Biochemist: The target is YkuS family protein from Proteinivorax, with this sequence: MKKVVAIDTGLQSYKERLEKAGFRVIDLSEQYQFPSAVVVKNKSSVDELANPINEVPILESSSVSEATIVEVINSKIYH
The starting binder, an 81-residue minibinder, is: SEEDELLDAVQDEAFKVLLTARRMARLGASEEAIKAYIEESIRRFVAARPLTPEQQEEVAQFFRQANRAILRRVREREARQ

The predicted pose of the binder on its target:
């Protein structure tokens, strides 16, 4: 089944690349889904989310470029 | 698609299982009791559906991952006793 990636609303270019790679991409505001990874602009805001995402990889857009996001997420999800 | 339908069903059921696991934890249930509930929930889910062995393992891993935080919290509580 597809892996779910949650993204910050301001990261639409990341969304496009992730969708083309076969991920289901959701907005962070969607509270009832379990993402396999999270991409945000600022890690400090993640702990206040309503869903249980604190056990998943959290990537900052300043640290991981659009060009590498798929490879980085795959490395975190699959090992 | 069938893949999307399975993912939706897994997401929905995993959320219900998590809510029950959290209630069990609040009522003082042990880590072992909560794990047993999660494993029974996995067995029930896969038994109700025509899944391949690979799909069954993916579902099992999903349910287990969804509850890692609550199980860790309960384990830490028990370590203080």
């Amino acid at each position: 089944m597809k892996k779910v990636v949650a993204i910050d609303t301001g990261l639409q270019s990341y969304k496009e690349r992730l969708e083309k790679a076969g991920f289901r991409v959701i907005d962070l505001s969607e509270q009832y889904q379990f993402p396999s990874a999270v991409v945000v602009k600022n890690k400090s805001s993640v702990d206040e989310l309503a869903n249980p995402i604190n056990e998943v990889p959290i990537l900052e857009s300043s640290s991981v470029s659009e060009a590498t996001i798929v490879e980085v997420i795959n490395s975190k999800i699959y090992h | 698609s069938e893949e999307d339908e399975l993912l939706d069903a897994v997401q929905d059921e995993a959320f219900k299982v998590l809510l029950t696991a959290r209630r069990m934890a609040r009522l003082g249930a042990s880590e072992e009791a909560i794990k047993a509930y999660i494993e029974e929930s996995i067995r029930r889910f896969v038994a109700a559906r025509p899944l391949t062995p690979e799909q069954q393992e993916e579902v099992a891993q999903f349910f287990r991952q969804a509850n890692r935080a609550i199980l860790r919290r309960v384990r830490e509580r028990e370590a203080r006793q």
Everything said here about structure and binding comes from computation; none of it was measured.

Biochemist: The first mutant carries Q11M and F15L, both in helix 1. In the parent, Q11 packs against the target's Q33 and F34 and hydrogen-bonds to the backbone of F34, while F15 packs on F34. With this mutant, does the binder become less sticky toward the target?

Structural biologist: No, it is predicted to become much stickier, so it is the new parent. M11 makes only light contact with the target's V4, R24 and F34, and L15 packs on Y32 as well as F34. Two nonpolar side chains may suit this surface, but the contacts alone don't explain so large a gain, or divide it between the replacements.

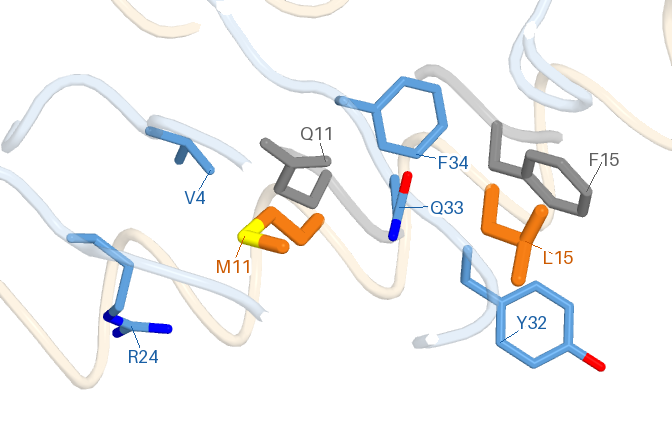
Close-up of Q11M and F15L with the target's V4, R24, Y32, Q33 and F34; the old side chains are gray, the new ones orange and the target's residues blue. The close-ups each come from a single predicted structure, whose polar contacts are dashed; some don't hold up in repeat predictions, and the text doesn't count them.

Biochemist: Next come E3D, E40D, F62Y and N67K. E3 packs on the target's M1 and K2 and hydrogen-bonds to the K2 backbone. F62, in helix 3, packs on M1 and F34. E40 and N67 have no steady contact. Is this mutant an improvement over the parent for binding?

Structural biologist: No, it's predicted to be on par, and the parent stays. D3 only grazes M1, perhaps because aspartate is shorter than glutamate. Y62 keeps F34 but loses M1, and D40 and K67 touch nothing steadily. Elsewhere L15 loses F34, while L18 gains Y32, Q61 hydrogen-bonds to K3 and Q65 to the P35 backbone.

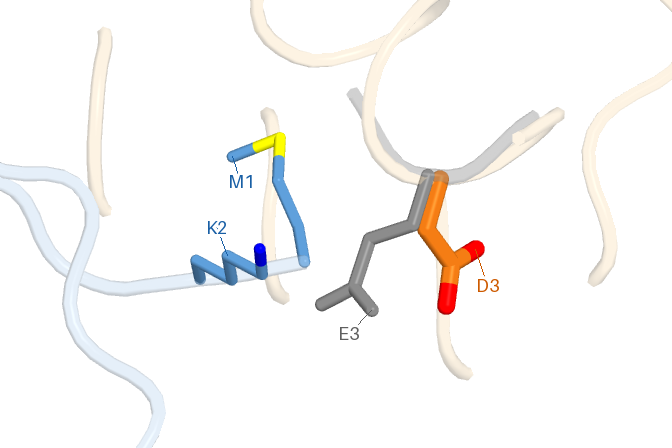
Close-up of E3D with the target's M1 and K2.

Biochemist: Now L15P, F62Y, Q65R and R72F. L15 packs on the target's Y32 and F34, F62 on M1 and F34. Q65 has no steady contact, and R72 just brushes N54. Is this a favourable change for binding?

Structural biologist: Yes, favourable by prediction, and this mutant becomes the parent. R65 hydrogen-bonds to the backbone of the target's F34 and P35 and to S36, and F72 packs on I53. P15 and Y62 keep their predecessors' contacts, though E3 loses K2. The new contacts from R65 and F72 probably help, but the four replacements came together. Proline often disturbs a helix, so its presence at 15 is notable, not proof that it helps.

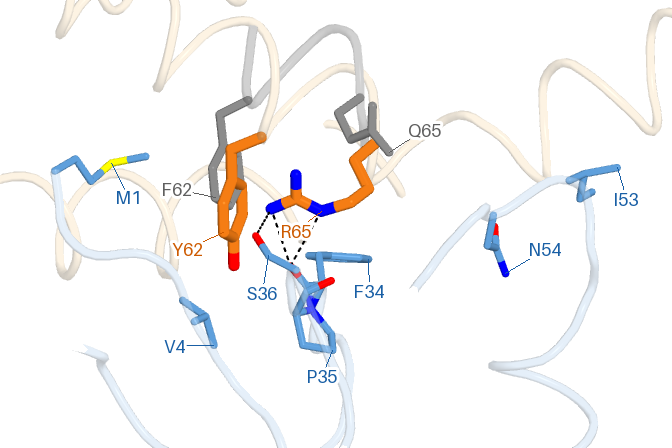
Close-up of F62Y and Q65R with the target's M1, V4, F34, P35, S36, I53 and N54.

Biochemist: From that parent, take L6F with A66V. L6 packs on the target's M1, and A66, in helix 3, packs on F34. Does the mutant retain, exceed or fall short of the parent's binding?

Structural biologist: It is predicted to fall far short of it, so the parent stays. The model gives no trustworthy placement for the mutant, so there are no new contacts to read. Both new side chains are bulkier, and crowding is a plausible cause, but this pair can't say which one matters.

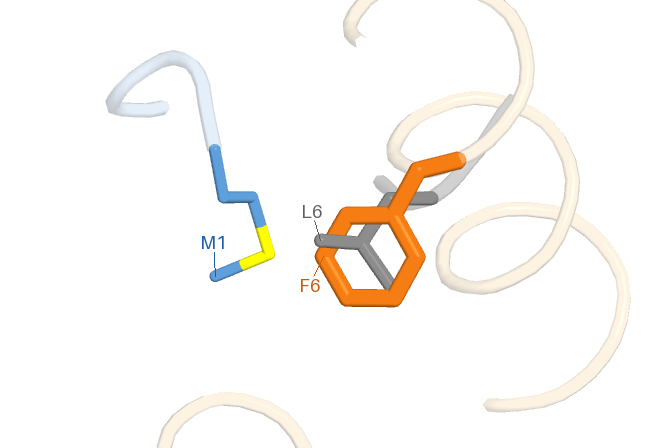
Close-up of L6F with the target's M1.

Biochemist: A66V returns, this time with A69S. A66 packs on the target's F34, and A69 lightly touches N54. How would this pair change the interaction?

Structural biologist: It would be expected to weaken it, though less drastically than the previous pair; the parent stays. V66 still packs on F34, and S69 lightly touches N51, I53 and N54. However, A14 loses its contact with F34. The bulkier valine may disturb the fit around F34, but the serine could contribute too.

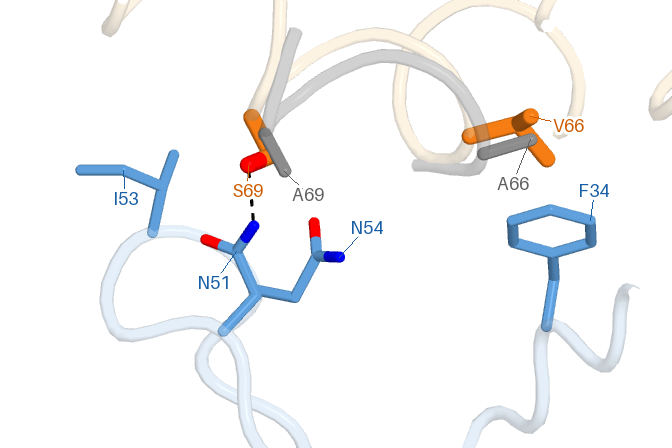
Close-up of A69S and A66V with the target's F34, N51, I53 and N54.

Biochemist: Next, L6A, A66S, R68K and F72G. L6 packs on the target's M1, A66 on F34 and F72 on I53. R68 packs on I53, hydrogen-bonds to its backbone and forms a salt bridge with E55. Does this set raise binding?

Structural biologist: It doesn't; predicted binding drops sharply, and the parent stays. No dependable arrangement emerges for the mutant. L6A and F72G both remove nonpolar surface, which probably hurts, but the four effects can't be separated.

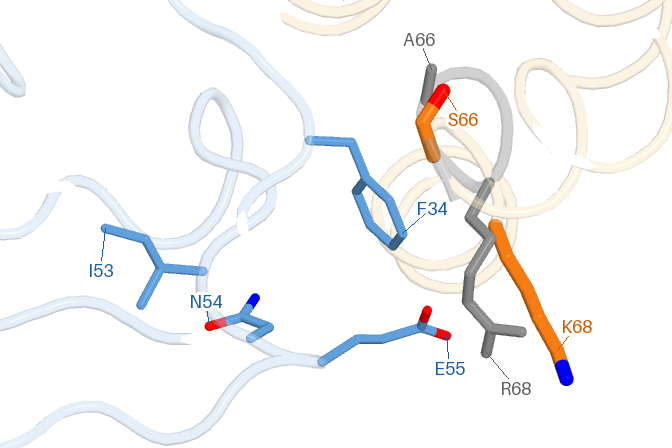
Close-up of R68K and A66S with the target's F34, I53, N54 and E55.

Biochemist: L6F appears again, now with Y62F. L6 packs on the target's M1, and Y62 on M1 and F34. Does this mutant become less sticky toward the target?

Structural biologist: Yes, much less sticky by prediction, and the parent stays. Again the interface can't be placed reliably. Phenylalanine already occupied position 62 in earlier parents, so the bulkier F6 is the likelier culprit, though neither replacement was tried alone.

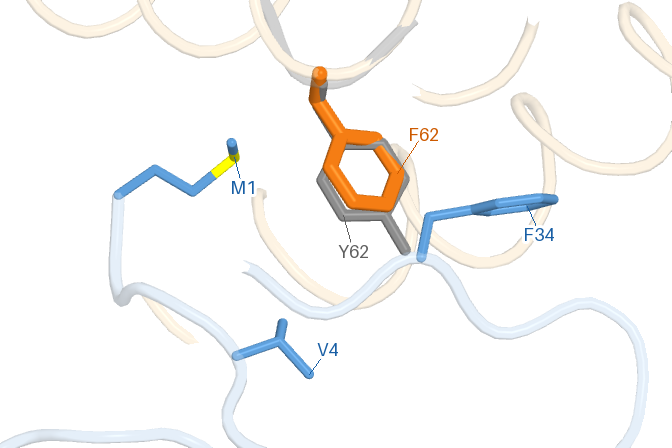
Close-up of Y62F, with the mutant laid onto the earlier design's pose, and the target's M1, V4 and F34.

Biochemist: Then L7Q, L18M, Y62N and R65F. L7 packs on the target's M1, K2, V4 and R24; L18 on F34; Y62 on M1 and F34. R65 hydrogen-bonds to the backbone of F34 and P35 and to S36. Is this an improvement over the parent?

Structural biologist: No, it's a large step backward in the predictions, so the parent stays. The model can't settle on an interface. Q7 and N62 put polar side chains where nonpolar contact was made, and F65 can't replace the arginine's side-chain hydrogen bonds. Any of these could contribute.

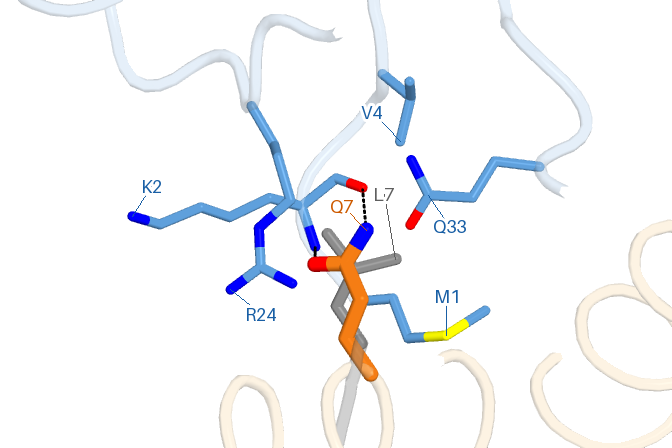
Close-up of L7Q with the target's M1, K2, V4, R24 and Q33.

Biochemist: Consider V10F with A69W. V10 packs on the target's M1, and A69 only skims N54. Is the pair favourable for binding?

Structural biologist: No, it's predicted to be strongly unfavourable, and the parent stays. F10 still packs on M1, W69 packs on P52, and M11 gains Y32. But L19 loses Y32, Y62 loses F34, and R65 loses its hydrogen bond to the F34 backbone. Tryptophan is far larger than alanine and may force this rearrangement, though V10F isn't cleared.

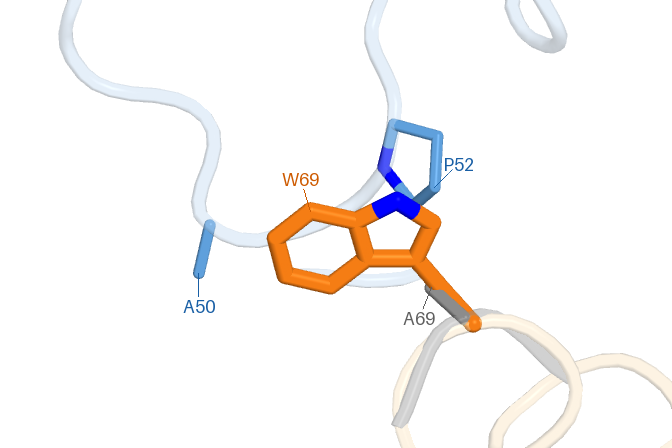
Close-up of A69W, with the old binder laid onto the new pose, and the target's A50 and P52.

Biochemist: Now P15S, Y62R, R65S and F72R. P15 packs on the target's Y32 and F34, Y62 on M1 and F34, and F72 on I53. R65 hydrogen-bonds to the F34 and P35 backbone and to S36. Does the mutant retain, exceed or fall short of the parent's binding?

Structural biologist: It falls far short in the predictions; the parent stays. S15 packs on Y32 and hydrogen-bonds to its backbone. R62 packs on M1 and hydrogen-bonds to the K2 backbone. At S65, the binder's own backbone hydrogen-bonds to N54, and R72 forms a salt bridge with E55. M11 also packs on V4. These polar contacts apparently don't repay what is lost, including three residues' contacts with F34.

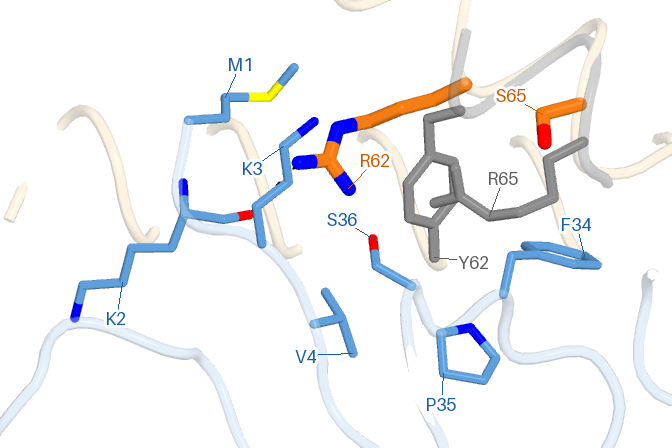
Close-up of Y62R and R65S with the target's M1, K2, K3, V4, F34, P35 and S36.

Biochemist: Next, R22F, Y62W, R68A and F72Y. R22 grazes the target's Y32, Y62 packs on M1 and F34, and F72 on I53. R68 packs on I53, hydrogen-bonds to its backbone and pairs with E55. How would this set change the interaction?

Structural biologist: The predictions say it would weaken it, so the parent stays. F22 has no steady contact, W62 packs on V4 instead of M1 and F34, and A68 only brushes I53 and N54. Y72 keeps I53. E3 gains a hydrogen bond to the K2 backbone, and M11 packs on Q33 and bonds to it through its own backbone. Yet A14 and P15 lose F34, and E58 loses M1. Alanine can't form the salt bridge with E55, one likely cost among several.

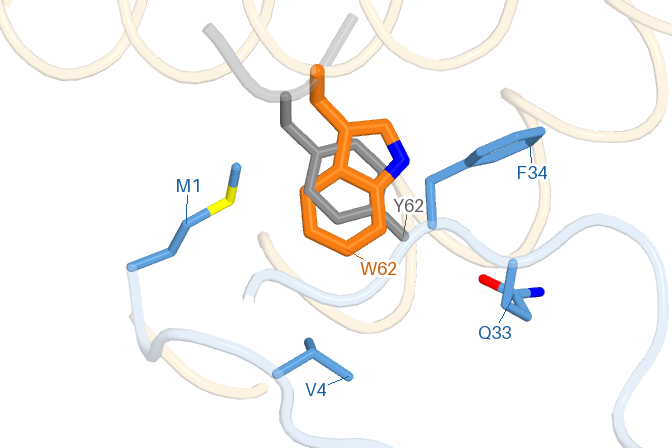
Close-up of Y62W with the target's M1, V4, Q33 and F34.

Biochemist: Take L18F with R73N. L18 packs on the target's F34, while R73, in helix 3, has no steady contact. Does this pair raise binding?

Structural biologist: It does, by prediction, and this mutant is the new parent. F18 packs on both Y32 and F34, while N73 still touches nothing steadily. The larger, aromatic F18 is the likelier source of the gain, although R73N wasn't tested separately.

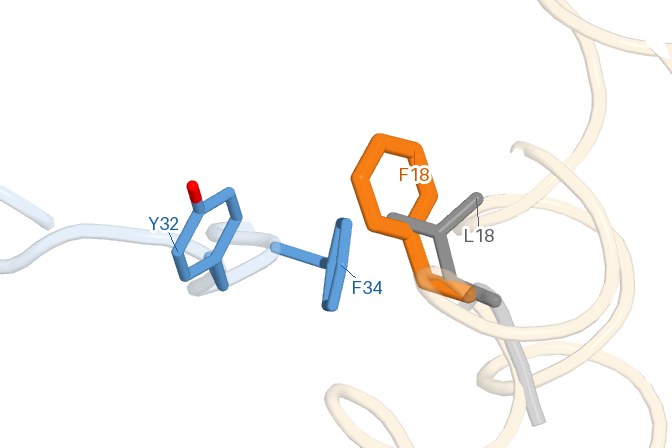
Close-up of L18F with the target's Y32 and F34.

Biochemist: On that parent, Q61E and E76L are both replacements at helix 3 positions without steady contact. Does the binder become less sticky?

Structural biologist: No, it's predicted to be equally sticky, and the parent stays. E61 lightly touches the target's K3, and L76 touches nothing steadily. R68 loses its packing on I53 and its salt bridge with E55. The opposite charges of E61 and K3 may offset some of that loss.

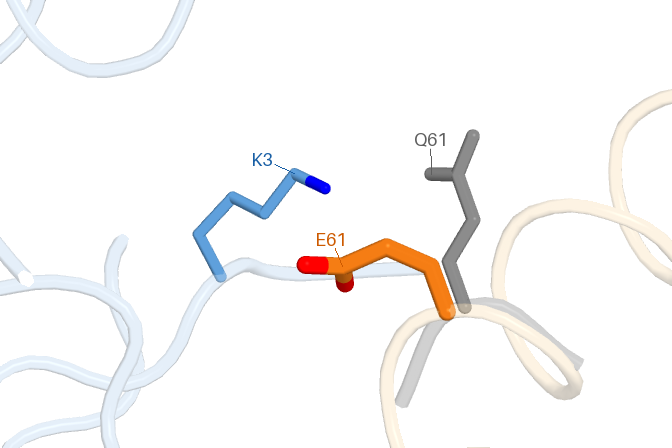
Close-up of Q61E with the target's K3.

Biochemist: M11N comes with R22Y. M11 packs on the target's V4, and R22 barely meets Y32. Is this mutant an improvement over the parent?

Structural biologist: No, the predictions show a large step backward, and the parent stays. The mutant has no reliable placement. Polar asparagine is a poor match for V4, which may matter more than losing R22's slight contact, but the pair doesn't prove it.

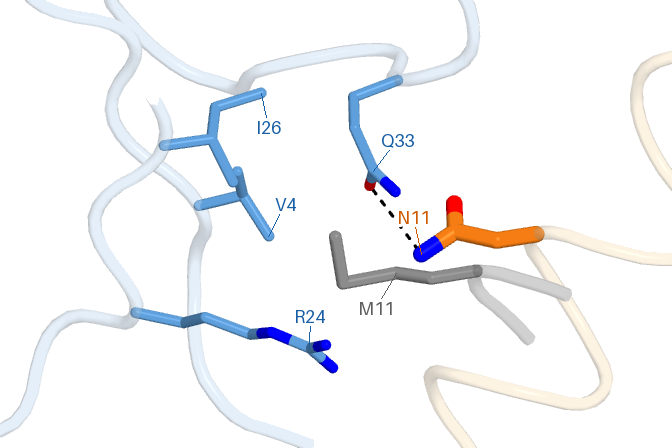
Close-up of M11N with the target's V4, R24, I26 and Q33.

Biochemist: Then L7N, P15L, Y62L and R68N. L7 packs on the target's M1, K2, V4 and R24; P15 on Y32 and F34; Y62 on M1 and F34. R68 packs on I53, hydrogen-bonds to the N54 backbone and forms a salt bridge with E55. Is this set favourable?

Structural biologist: No, it's predicted to be highly unfavourable; the parent stays. The new contacts can't be read with confidence. L7N replaces a nonpolar side chain with a polar one, and R68N removes the charge that pairs with E55. Both are plausible costs, not isolated ones.

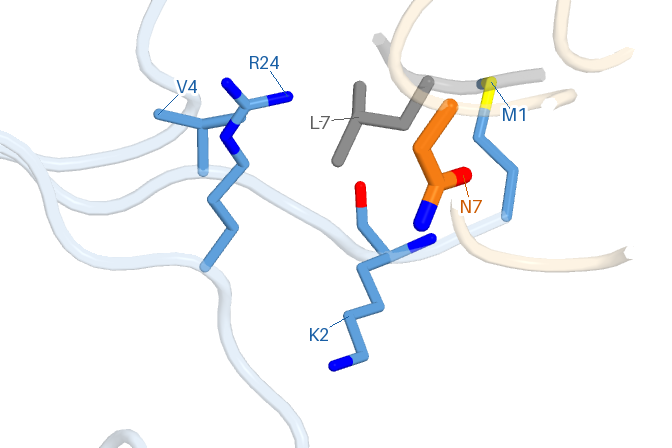
Close-up of L7N with the target's M1, K2, V4 and R24.

Biochemist: E3D returns with E58D. E3 packs on the target's M1 and hydrogen-bonds to the backbone of M1 and K2. E58, in helix 3, packs on M1 and hydrogen-bonds to its backbone. Does the mutant retain, exceed or fall short of the parent's binding?

Structural biologist: It is predicted to retain it, without improving on it, so the parent stays. D3 and D58 keep all of those contacts. Aspartate preserves the acidic group, which probably explains the tolerance.

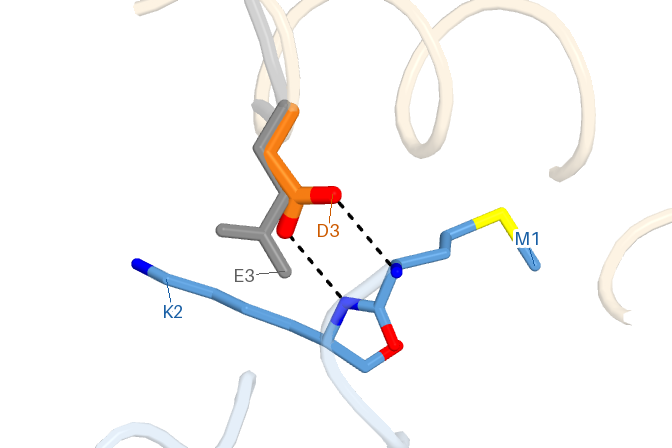
Close-up of E3D with the target's M1 and K2.

Biochemist: What about E58K with A69L? E58 packs on the target's M1 and hydrogen-bonds to its backbone; A69 lightly touches I53 and N54. How would they change the interaction?

Structural biologist: They would weaken it greatly, according to the predictions, and the parent stays. The model finds no credible interface. E58K reverses a charge and A69L adds bulk; either could be responsible.

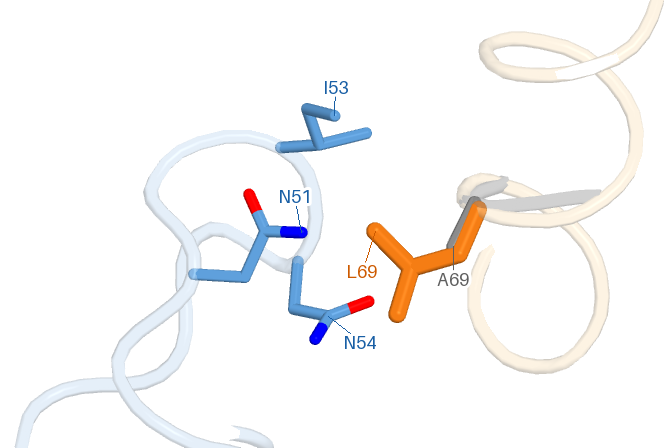
Close-up of A69L, with the mutant laid onto the earlier design's pose, and the target's N51, I53 and N54.

Biochemist: Now D4Q and R65D. D4 forms salt bridges with the target's K2 and R24. R65 hydrogen-bonds to the F34 and P35 backbone and to S36. Does this raise binding?

Structural biologist: It doesn't; it lowers predicted binding severely, and the parent stays. The new side chains can't be placed with confidence. Q4 has no negative charge to pair with K2 and R24, a likely cost, but R65D may be just as damaging.

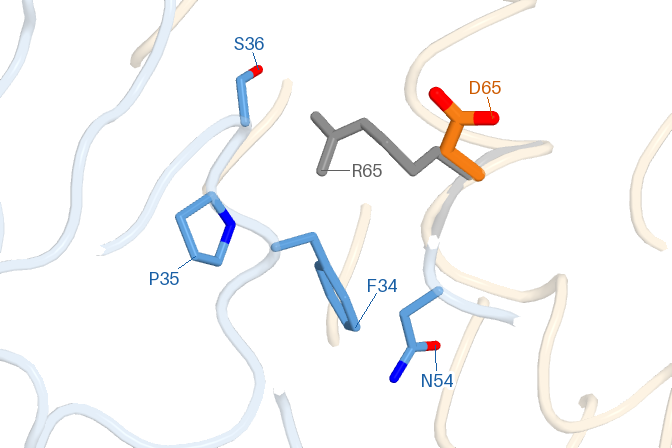
Close-up of R65D, with the mutant laid onto the earlier design's pose, and the target's F34, P35, S36 and N54.

Biochemist: Finally, L19I and Y62E. L19 packs on the target's Y32, and Y62 on M1 and F34. Does this mutant become less sticky?

Structural biologist: No, it's predicted to be equally sticky, so the parent stays. I19 loses steady contact. E62 keeps M1, loses F34 and gains a salt bridge with K3, whose opposite charge may compensate. M11 gains Y32, but F18 loses it, R65 loses S36 and R68 loses I53.

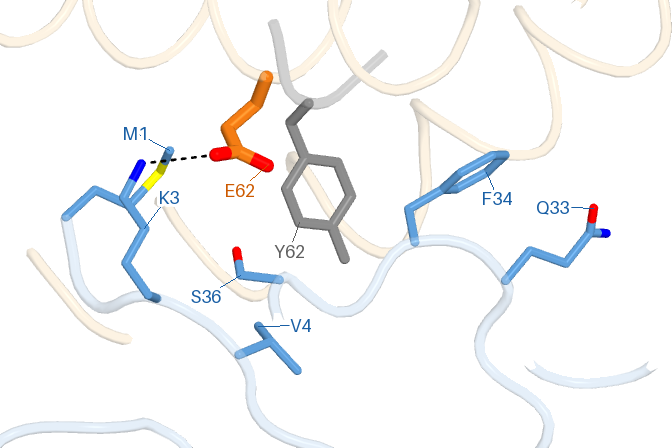
Close-up of Y62E with the target's M1, K3, V4, Q33, F34 and S36.

Biochemist: Which design finishes as the overall best?

Structural biologist: The mutant that introduced L18F and R73N. It is predicted to bind far better than the start, from which it differs by Q11M, F15P, L18F, F62Y, Q65R, R72F and R73N. Its sequence is: SEEDELLDAVMDEAPKVFLTARRMARLGASEEAIKAYIEESIRRFVAARPLTPEQQEEVAQYFRRANRAILFNVREREARQ

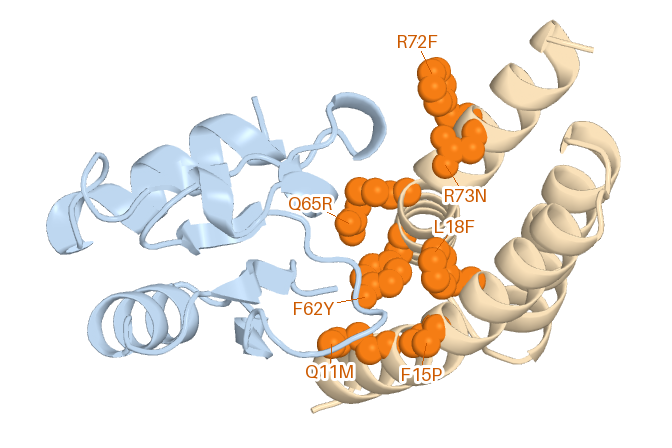
The whole final complex, with the target pale blue, the binder pale orange and the side chains that differ from the start shown as orange spheres.

Biochemist: So what does this target want from a binder?

Structural biologist: The predictions favor a nonpolar stretch on helix 1. L6 and V10 meet the target's M1, L7 reaches M1, K2, V4 and R24, and M11 meets V4. Polar replacements at 7 and 11 appear only in mutants that fail badly, as do both a larger and a smaller side chain at 6. Further along, P15 and F18 cover Y32 and F34, and an aromatic at 18 looks best.

Biochemist: And the charged and polar positions?

Structural biologist: Keep acids at 3, 4 and 58, near the target's M1, K2 and R24. Aspartate serves as well as glutamate at 3 and 58. D8 also pairs with R24, but it was never varied. Arginine at 65 is favored for its hydrogen bonds around F34 to S36; phenylalanine, serine and aspartate there all occur in poor mutants, always alongside other replacements. R68 can pair with E55, yet one mutant loses that salt bridge without a predicted penalty.

Biochemist: What should a designer avoid on helix 3?

Structural biologist: Avoid disturbing the small residues: every mutant that changes A66 or A69 is predicted to do worse, though never with that change alone. At 72, a nonpolar aromatic facing I53 is the best supported choice. Position 62 is more forgiving: phenylalanine, tyrosine and even glutamate appear in designs that hold up. Since most replacements were tested in groups, these are leads to test singly, not settled rules.